# Editing an antibody Fv against the PLK1 polo-box domain

The target is the polo-box domain of human serine/threonine-protein kinase PLK1.

Target sequence: YLRTWFRTRSAIILHLSNGSVQINFFQDHTKLILCPLMAAVTYIDEKRDFRTYRLSLLEEYGCCKELASRLRYARTMVDKLLS

Starting Fv, numbered sequentially along each chain: VH: EVQLVESGGGLVQPGGSLRLSCAASGFTLRTYDMNWVRQAPGKGLEWVGEIKKAFSGSTTHYAESVKGRFTISRDDSKNSLYLQMNSLKTEDTAVYYCARDLRYSARTGTLLQNDDPWGQGTTVTVSS VL: DIVMTQTPLSLSVTPGQPASISCKSSQSVLNDLGNTYLNWVLQKPGQSPQRLIYEVSNRFSGVPDRFSGSGSGTDFTLKISRVEAEDVGVYYCMQDLRPYTFGQGTKLEIK

Co-folded model of the target and the binder:
């Protein structure tokens, strides 16, 4: 279930009871789901297509600018949740 | 040493077809997004299209000027990128470059590469 | 497509003097998350292009710090604080939102 949430100009950030964080981006309707238990990121694009990436593989292979932009934003939001 | 070498350029009639190759060495091609960029004689640079890395599903995107006529593909066993050009027009006359796209750290968001490799180019001339 | 417009299209500079190139985009290259996808590319005579700067102001490794990028929204500038002979070539601004588009290029010459 939903543990807490907040809204920025760009997104709604949902902190779930299982430790996952979901970020719904307003402008393009894309979503990130950060799953710490699985060490994985799911990206859902504007066409509702999704890909799940293991964090270890993202660190090894890197990511494109679109995903990197969203992950940088997500890190800032997680830091805000934990402060 | 990282290298990209284009080949397959030549003279072709309008309406014809040509297949360009880009051989990569010093890195595993399928782990990077790759671009084709062209430059008409005496003109500036024009993006032709991209293929995303295999980890991102190898999806392709094209400039409107070539959409439906050009196809980008990759052969992982040969570590090579291809540009299939059909229904060629005189305005497709250019030097064609393959180039590796940028890669970013998922952790820090900083660039994961310290170079920007481009091939030397291969010339395509479309003329009757 | 986003149209990139460079001024000037040609620039002749005395060695040691500064140079400045302007790039204007027809629409914002800023995404909603604060990233600006503006790049500067140099093509030296007889060579392949090479990217100098990504995301407005970040230099690639090996690019001298006399090169600096700045700007926001739709207006961007590449500055060379002290032009050297090796800096000759054609400079392009480029945005790498799909489809990628380049400016017309600015030819830099030494006078």
């Amino acid at each position: 279930y939903l543990r807490t949430w907040f809204r920025t100009r760009s997104a709604i950030i949902l902190h779930l009871s299982n430790g996952s964080v979901q970020i719904n981006f307003f402008q393009d309707h894309t979503k990130l789901i950060l799953c710490p238990l699985m060490a994985a990121v799911t990206y859902i694009d504007e066409k509702r297509d999704f890909r799940t990436y293991r964090l270890s593989l993202l660190e090894e292979y890197g990511c494109c600018k679109e995903l990197a932009s969203r992950l940088r934003y997500a890190r800032t939001m997680v830091d805000k949740l934990l402060s | 040493e990282v290298q990209l070498v284009e080949s397959g350029g030549g003279l072709v009639q309008p309406g014809g077809s040509l297949r360009l190759s880009c051989a990569a060495s010093g890195f595993t091609l399928r782990t990077y997004d790759m671009n084709w960029v062209r430059q008409a004689p005496g003109k500036g640079l024009e993006w032709v299209g991209e293929i995303k890395k295999a980890f991102s599903g190898s999806t392709t995107h094209y400039a409107e000027s070539v959409k439906g006529r050009f196809t980008i593909s990759r052969d992982d066993s040969k570590n090579s990128l291809y540009l299939q050009m059909n229904s060629l027009k005189t305005e497709d006359t250019a030097v064609y470059y393959c180039a590796r796209d940028l890669r970013y750290s998922a952790r820090t968001g900083t660039l994961l590469q310290n170079d920007d490799p481009w091939g030397q180019g291969t010339t395509v001339t479309v003329s009757s | 497509d986003i149209v990139m417009t460079q001024t000037p299209l040609s620039l002749s500079v005395t060695p040691g003097q500064p140079a400045s190139i302007s790039c204007k985009s027809s629409q914002s290259v800023l995404n909603d998350l604060g990233n600006t996808y503006l790049n500067w590319v140099l093509q030296k005579p007889g060579q392949s292009p090479q990217r100098l700067i990504y995301e407005v102001s970040n230099r690639f490794s090996g690019v001298p710090d006399r090169f600096s990028g700045s700007g926001s929204g739709t207006d961007f500038t590449l500055k060379i604080s002290r032009v050297e002979a090796e800096d000759v070539g054609v400079y392009y601004c480029m945005q790498d939102l799909r489809p990628y588009t380049f400016g017309q290029g600015t030819k830099l010459e030494i006078k």

All structures and outcomes described here are computed predictions, and none has been checked by experiment.

## CDR-H2 and the target's loop and strand residues

Heavy-chain K53M leaves predicted affinity about the same and is not kept. The lysine only grazes target Y61 to C64, whereas methionine rests against C63. Heavy-chain R103 meanwhile loses its hold on target Y61 and G62, which may offset the new contact.

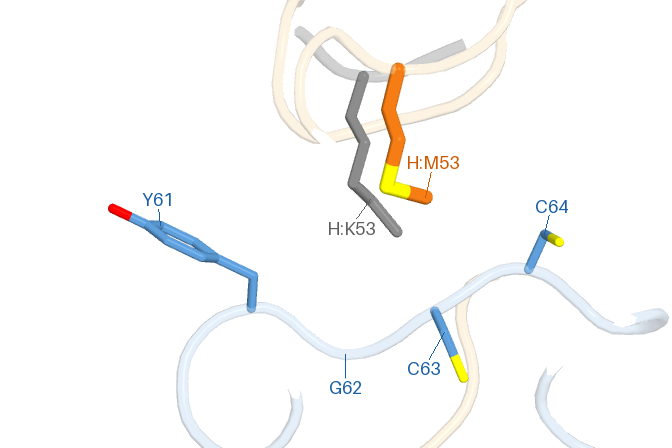
Heavy-chain K53M beside target Y61 to C64, with the old side chain gray, the new one orange and the target blue. Throughout, dashed lines are the polar contacts of just the one model drawn; the discussion ignores those that don't recur across predictions.

With heavy-chain K53E, computed binding goes up, and this design becomes the parent. Glutamate makes no lasting target contact, but heavy-chain R103 trades packing on target Y61 for a hydrogen bond to the G62 backbone. Since neutral methionine brings no gain, the negative charge probably matters, though indirectly.

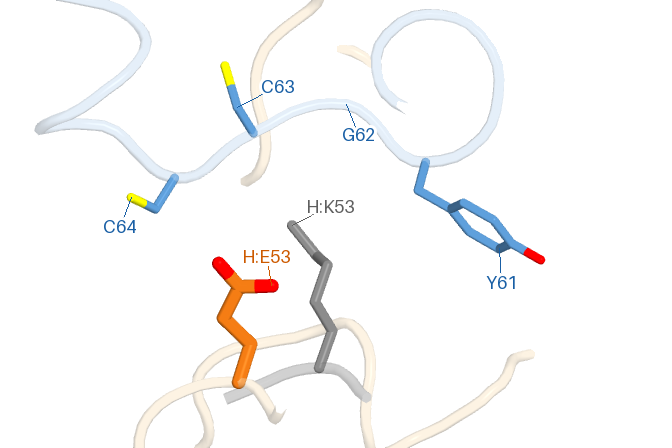
Heavy-chain K53E beside target Y61 to C64.

Heavy-chain F55D+S105I+R107S with light-chain N35V is expected to enhance affinity, and all four edits are carried forward. Heavy-chain D55 lies against target R51, a suitable neighbor for an acid, whereas phenylalanine lay against Y53. Heavy-chain S107 replaces a salt bridge to target E59 with hydrogen bonds, and I105 brushes the same glutamate. Light-chain V35 still touches target S69 but cannot hydrogen-bond to it. No single edit can be credited.

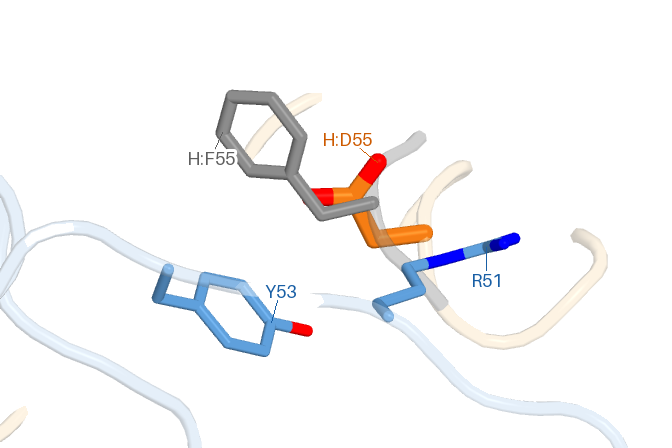
Heavy-chain F55D with target R51 and Y53.

## CDR-H3 and the light chain along the target helices

Heavy-chain R103I+G109Q with light-chain N31S+V35W gives a predicted loss, so the parent stands. Isoleucine preserves packing on target G62 and C63 but lacks arginine's hydrogen bonds to the Y61 and G62 backbone. Light-chain S31 also gives up the bond to target S69. The larger glutamine and tryptophan both reach target A68 and R72, and glutamine bonds to R75, apparently without compensating.

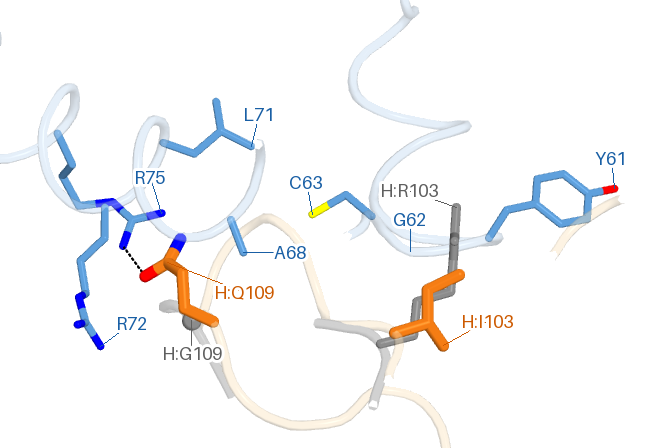
Heavy-chain R103I+G109Q with target Y61 to C63, A68, R72 and R75.

Heavy-chain D55G+L102P+I105S with light-chain V35N is predicted to be harmless but is not adopted. Asparagine restores the hydrogen bond to target S69, while glycine keeps the backbone bond to target R51 without the side-chain packing. Proline and serine make little or no contact, and packing on target G62 is lost. These changes may balance.

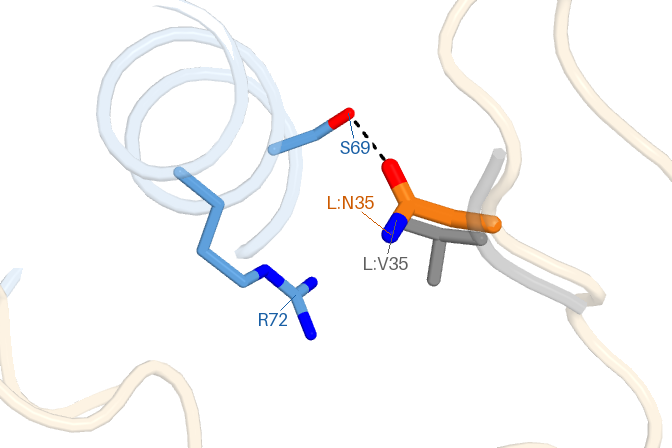
Light-chain V35N with target S69 and R72.

After heavy-chain T31N+L102P+I105A, predicted affinity decreases, and the edits are dropped. These positions hardly meet the target before or after. The effect may be indirect, since heavy-chain R103 loses its bond to the target Y61 backbone and, like heavy-chain L112, its packing on target G62.

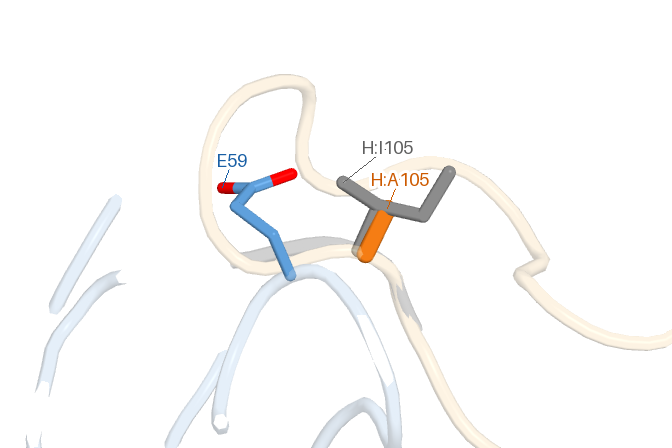
Heavy-chain I105A near target E59.

Heavy-chain D101Q+G109D+L112T with light-chain L33W leaves computed binding level, and the parent is retained. Heavy-chain D109 forms salt bridges with target R72 and R75, which glycine could not. Tryptophan keeps leucine's contacts with target F25, R70 and Y73 and adds D28. However, the shorter threonine largely withdraws from target Y61 and G62, perhaps cancelling these additions.

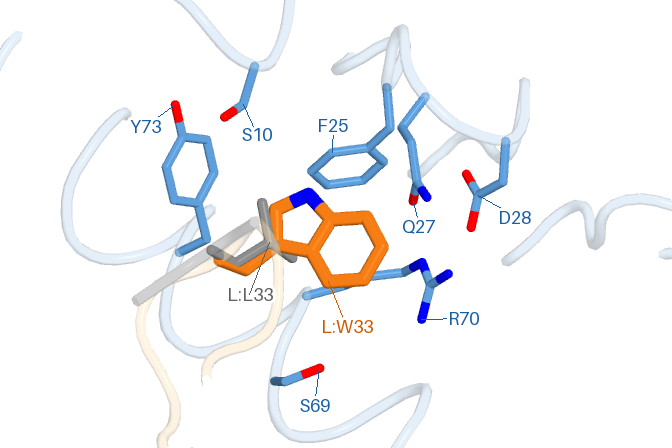
Light-chain L33W among target F25, D28, R70 and Y73.

Heavy-chain R103I+Y104R with light-chain E55R+R98D is expected to reduce affinity and is discarded. The binder shifts, with heavy-chain I103 taking over the tyrosine's backbone bond to target C63 and its packing on K65 and A68. Light-chain R55 puts a positive charge beside target R72, where glutamate formed a salt bridge, and heavy-chain K52 loses its bridge to target E66. Both repulsion and rearrangement plausibly contribute.

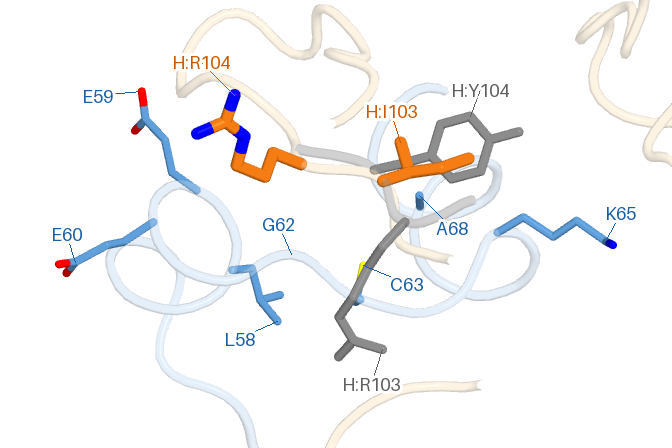
Heavy-chain R103I+Y104R with target E59, G62, C63, K65 and A68.

On its own, heavy-chain L102P makes little difference to predicted affinity and is not kept. Neither residue engages the target. Heavy-chain R103 and L112 stop packing against target G62, suggesting that this contact is dispensable.

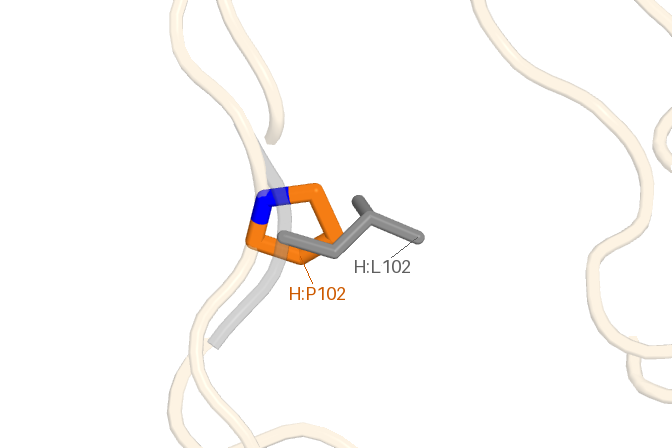
Heavy-chain L102P, with no target residue near enough to draw.

For heavy-chain T31S+L102P+I105S, computed binding goes down, and the parent stays. The faint contact between heavy-chain position 105 and target E59 disappears, as does the side-chain bond from heavy-chain S107 to that glutamate. L102P+I105S is tolerated in an earlier combination, so suspicion falls on replacing heavy-chain T31, although no direct contact explains this.

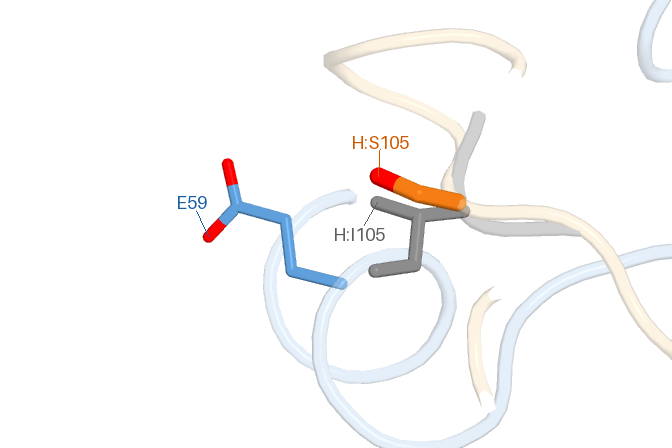
Heavy-chain I105S near target E59.

Heavy-chain K52N+I105K+S107N with light-chain D96W yields neither a predicted gain nor a loss and is set aside. Heavy-chain N52 forfeits the salt bridge to target E66, and tryptophan exchanges a backbone hydrogen bond to target K65 for packing. In possible compensation, heavy-chain K105 and N107 settle against target E59, while the heavy-chain A106 backbone bonds to target L58 and E59.

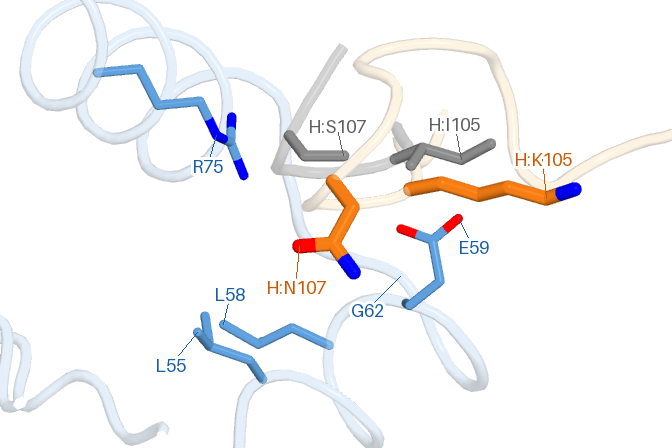
Heavy-chain I105K+S107N with target L58, E59, G62 and R75.

Heavy-chain E53D+D55G+L102I with light-chain V35D holds predicted affinity steady, leaving the parent in place. Heavy-chain position 53 remains acidic, glycine bonds through its backbone to target R51 and Y53, and isoleucine stays out of contact. Light-chain D35 adds a hydrogen bond to target S69 and a salt bridge to R72. The cost of stripping water from the carboxylate may absorb that benefit.

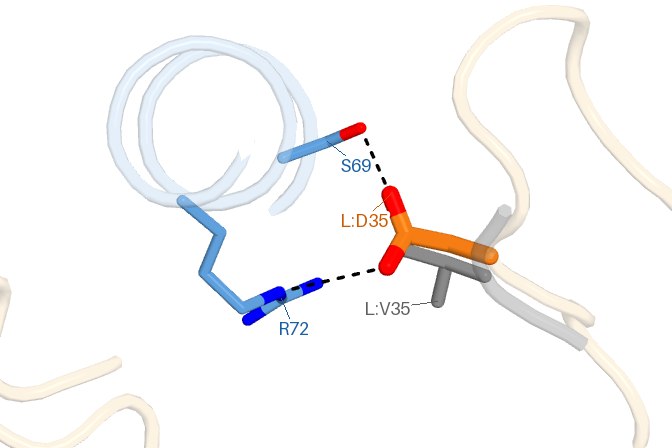
Light-chain V35D with target S69 and R72.

Heavy-chain L111V is predicted to be harmless and is not carried forward. Neither side chain has a stable target contact, which probably explains why the smaller one is tolerated.

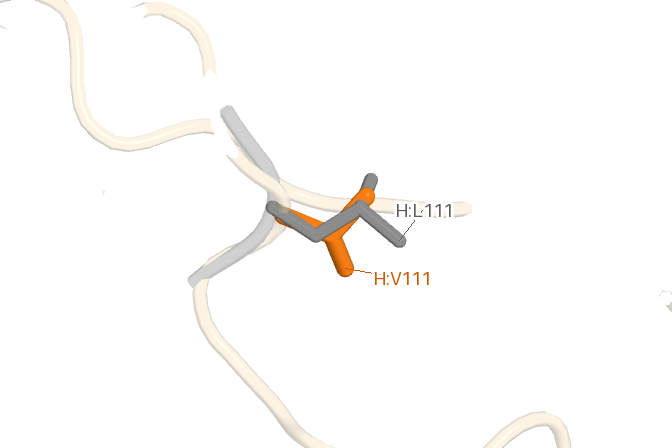
Heavy-chain L111V, with no target residue within drawing range.

Heavy-chain R103Y+S107R with light-chain L33W produces a large predicted loss and is rejected. Tyrosine lies along target G62 to C64 without arginine's hydrogen bonds to the backbone. Heavy-chain R107 approaches the like-charged target R75 and does not recover its original salt bridge to E59. Tryptophan makes the same contacts as in the earlier, tolerated design, so the heavy-chain edits are the likelier causes.

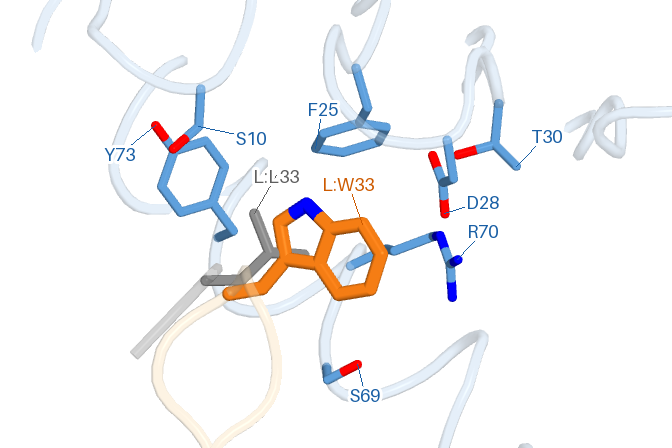
Light-chain L33W with target S10, F25, D28, R70 and Y73.

## The interface rim and the light-chain loops

With heavy-chain A54K+N114K and light-chain P99L+Y100K, predicted affinity increases slightly, making this design the parent. The replaced residues have little or no target contact. Of the new ones, only light-chain K100 has a notable neighbor, the similarly charged target K65. The contacts do not explain the gain.

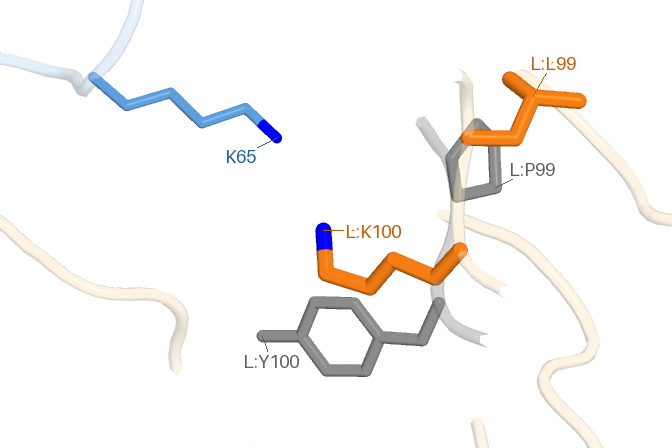
Light-chain P99L+Y100K near target K65.

Heavy-chain R30S+Q113D with light-chain L30Q brings a slight predicted gain and is also kept. None of these positions engages the target before or after, but light-chain N31 gains a hydrogen bond to target S69. A subtle loop adjustment or the lower net charge could be responsible.

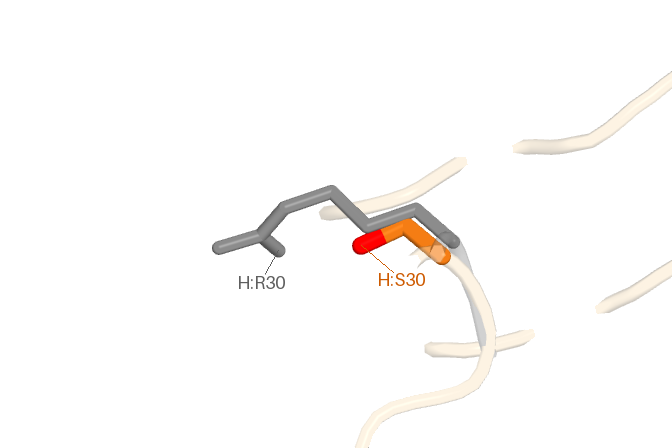
Heavy-chain R30S, with no target residue close enough to show.

Light-chain V35W alone is predicted to be harmful, so valine stays. Valine touches only target S69, whereas tryptophan spreads across A68, S69 and R72, and heavy-chain D55 loses its packing on target R51. Since asparagine and aspartate are tolerated here in combinations, the bulky ring may disturb how the Fv sits.

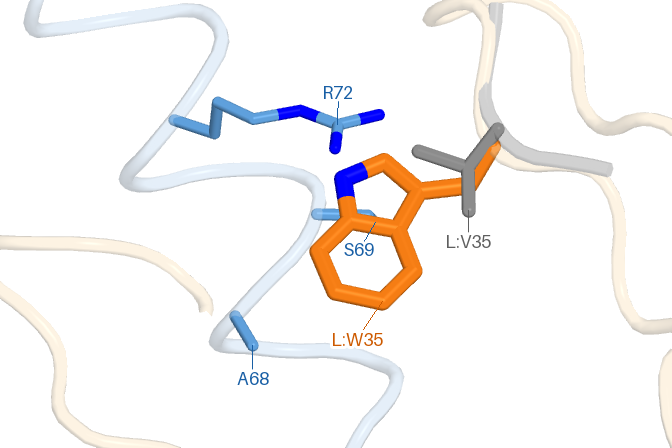
Light-chain V35W against target A68, S69 and R72.

## The interface as a whole

The best design carries heavy-chain R30S+K53E+A54K+F55D+S105I+R107S+Q113D+N114K and light-chain L30Q+N35V+P99L+Y100K. Its predicted gain over the start is large, and its interface is modelled with moderate confidence.

Final sequence: VH: EVQLVESGGGLVQPGGSLRLSCAASGFTLSTYDMNWVRQAPGKGLEWVGEIKEKDSGSTTHYAESVKGRFTISRDDSKNSLYLQMNSLKTEDTAVYYCARDLRYIASTGTLLDKDDPWGQGTTVTVSS VL: DIVMTQTPLSLSVTPGQPASISCKSSQSVQNDLGVTYLNWVLQKPGQSPQRLIYEVSNRFSGVPDRFSGSGSGTDFTLKISRVEAEDVGVYYCMQDLRLKTFGQGTKLEIK

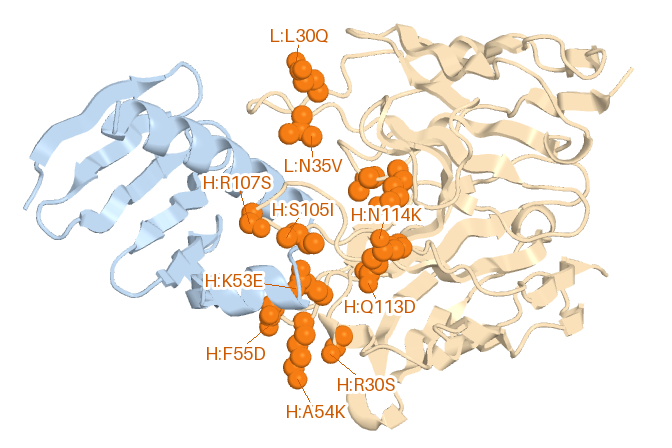
The final complex, with the target pale blue, the binder pale orange and side chains that differ from the start as orange spheres.

The predictions favor a CDR-H3 that grips the target backbone from Y61 to C63. Heavy-chain R103 donates hydrogen bonds there, while heavy-chain Y104 pairs with the target C63 backbone and covers K65 and A68. Every design replacing R103 loses computed binding, although none changes it alone. A small polar residue at heavy-chain 107 suits target E59.

Around this center, the favored design pairs heavy-chain D55 with target R51, light-chain E55 with target R72, and light-chain D96 with target K65. Heavy-chain K52 bridges to target E66, though it and light-chain D96 appear replaceable in combination. An acid at heavy-chain 53 is predicted to help without a steady contact. The light chain supplies a hydrophobic residue at 33 for target F25, R70 and Y73, and a hydrogen-bonding residue at 31 and a compact one at 35 for target S69.

The predictions argue against tryptophan at light-chain 35 and, less certainly, against replacing heavy-chain T31 or placing arginine beside target R72 or R75. Extra contacts alone do not reliably raise predicted affinity.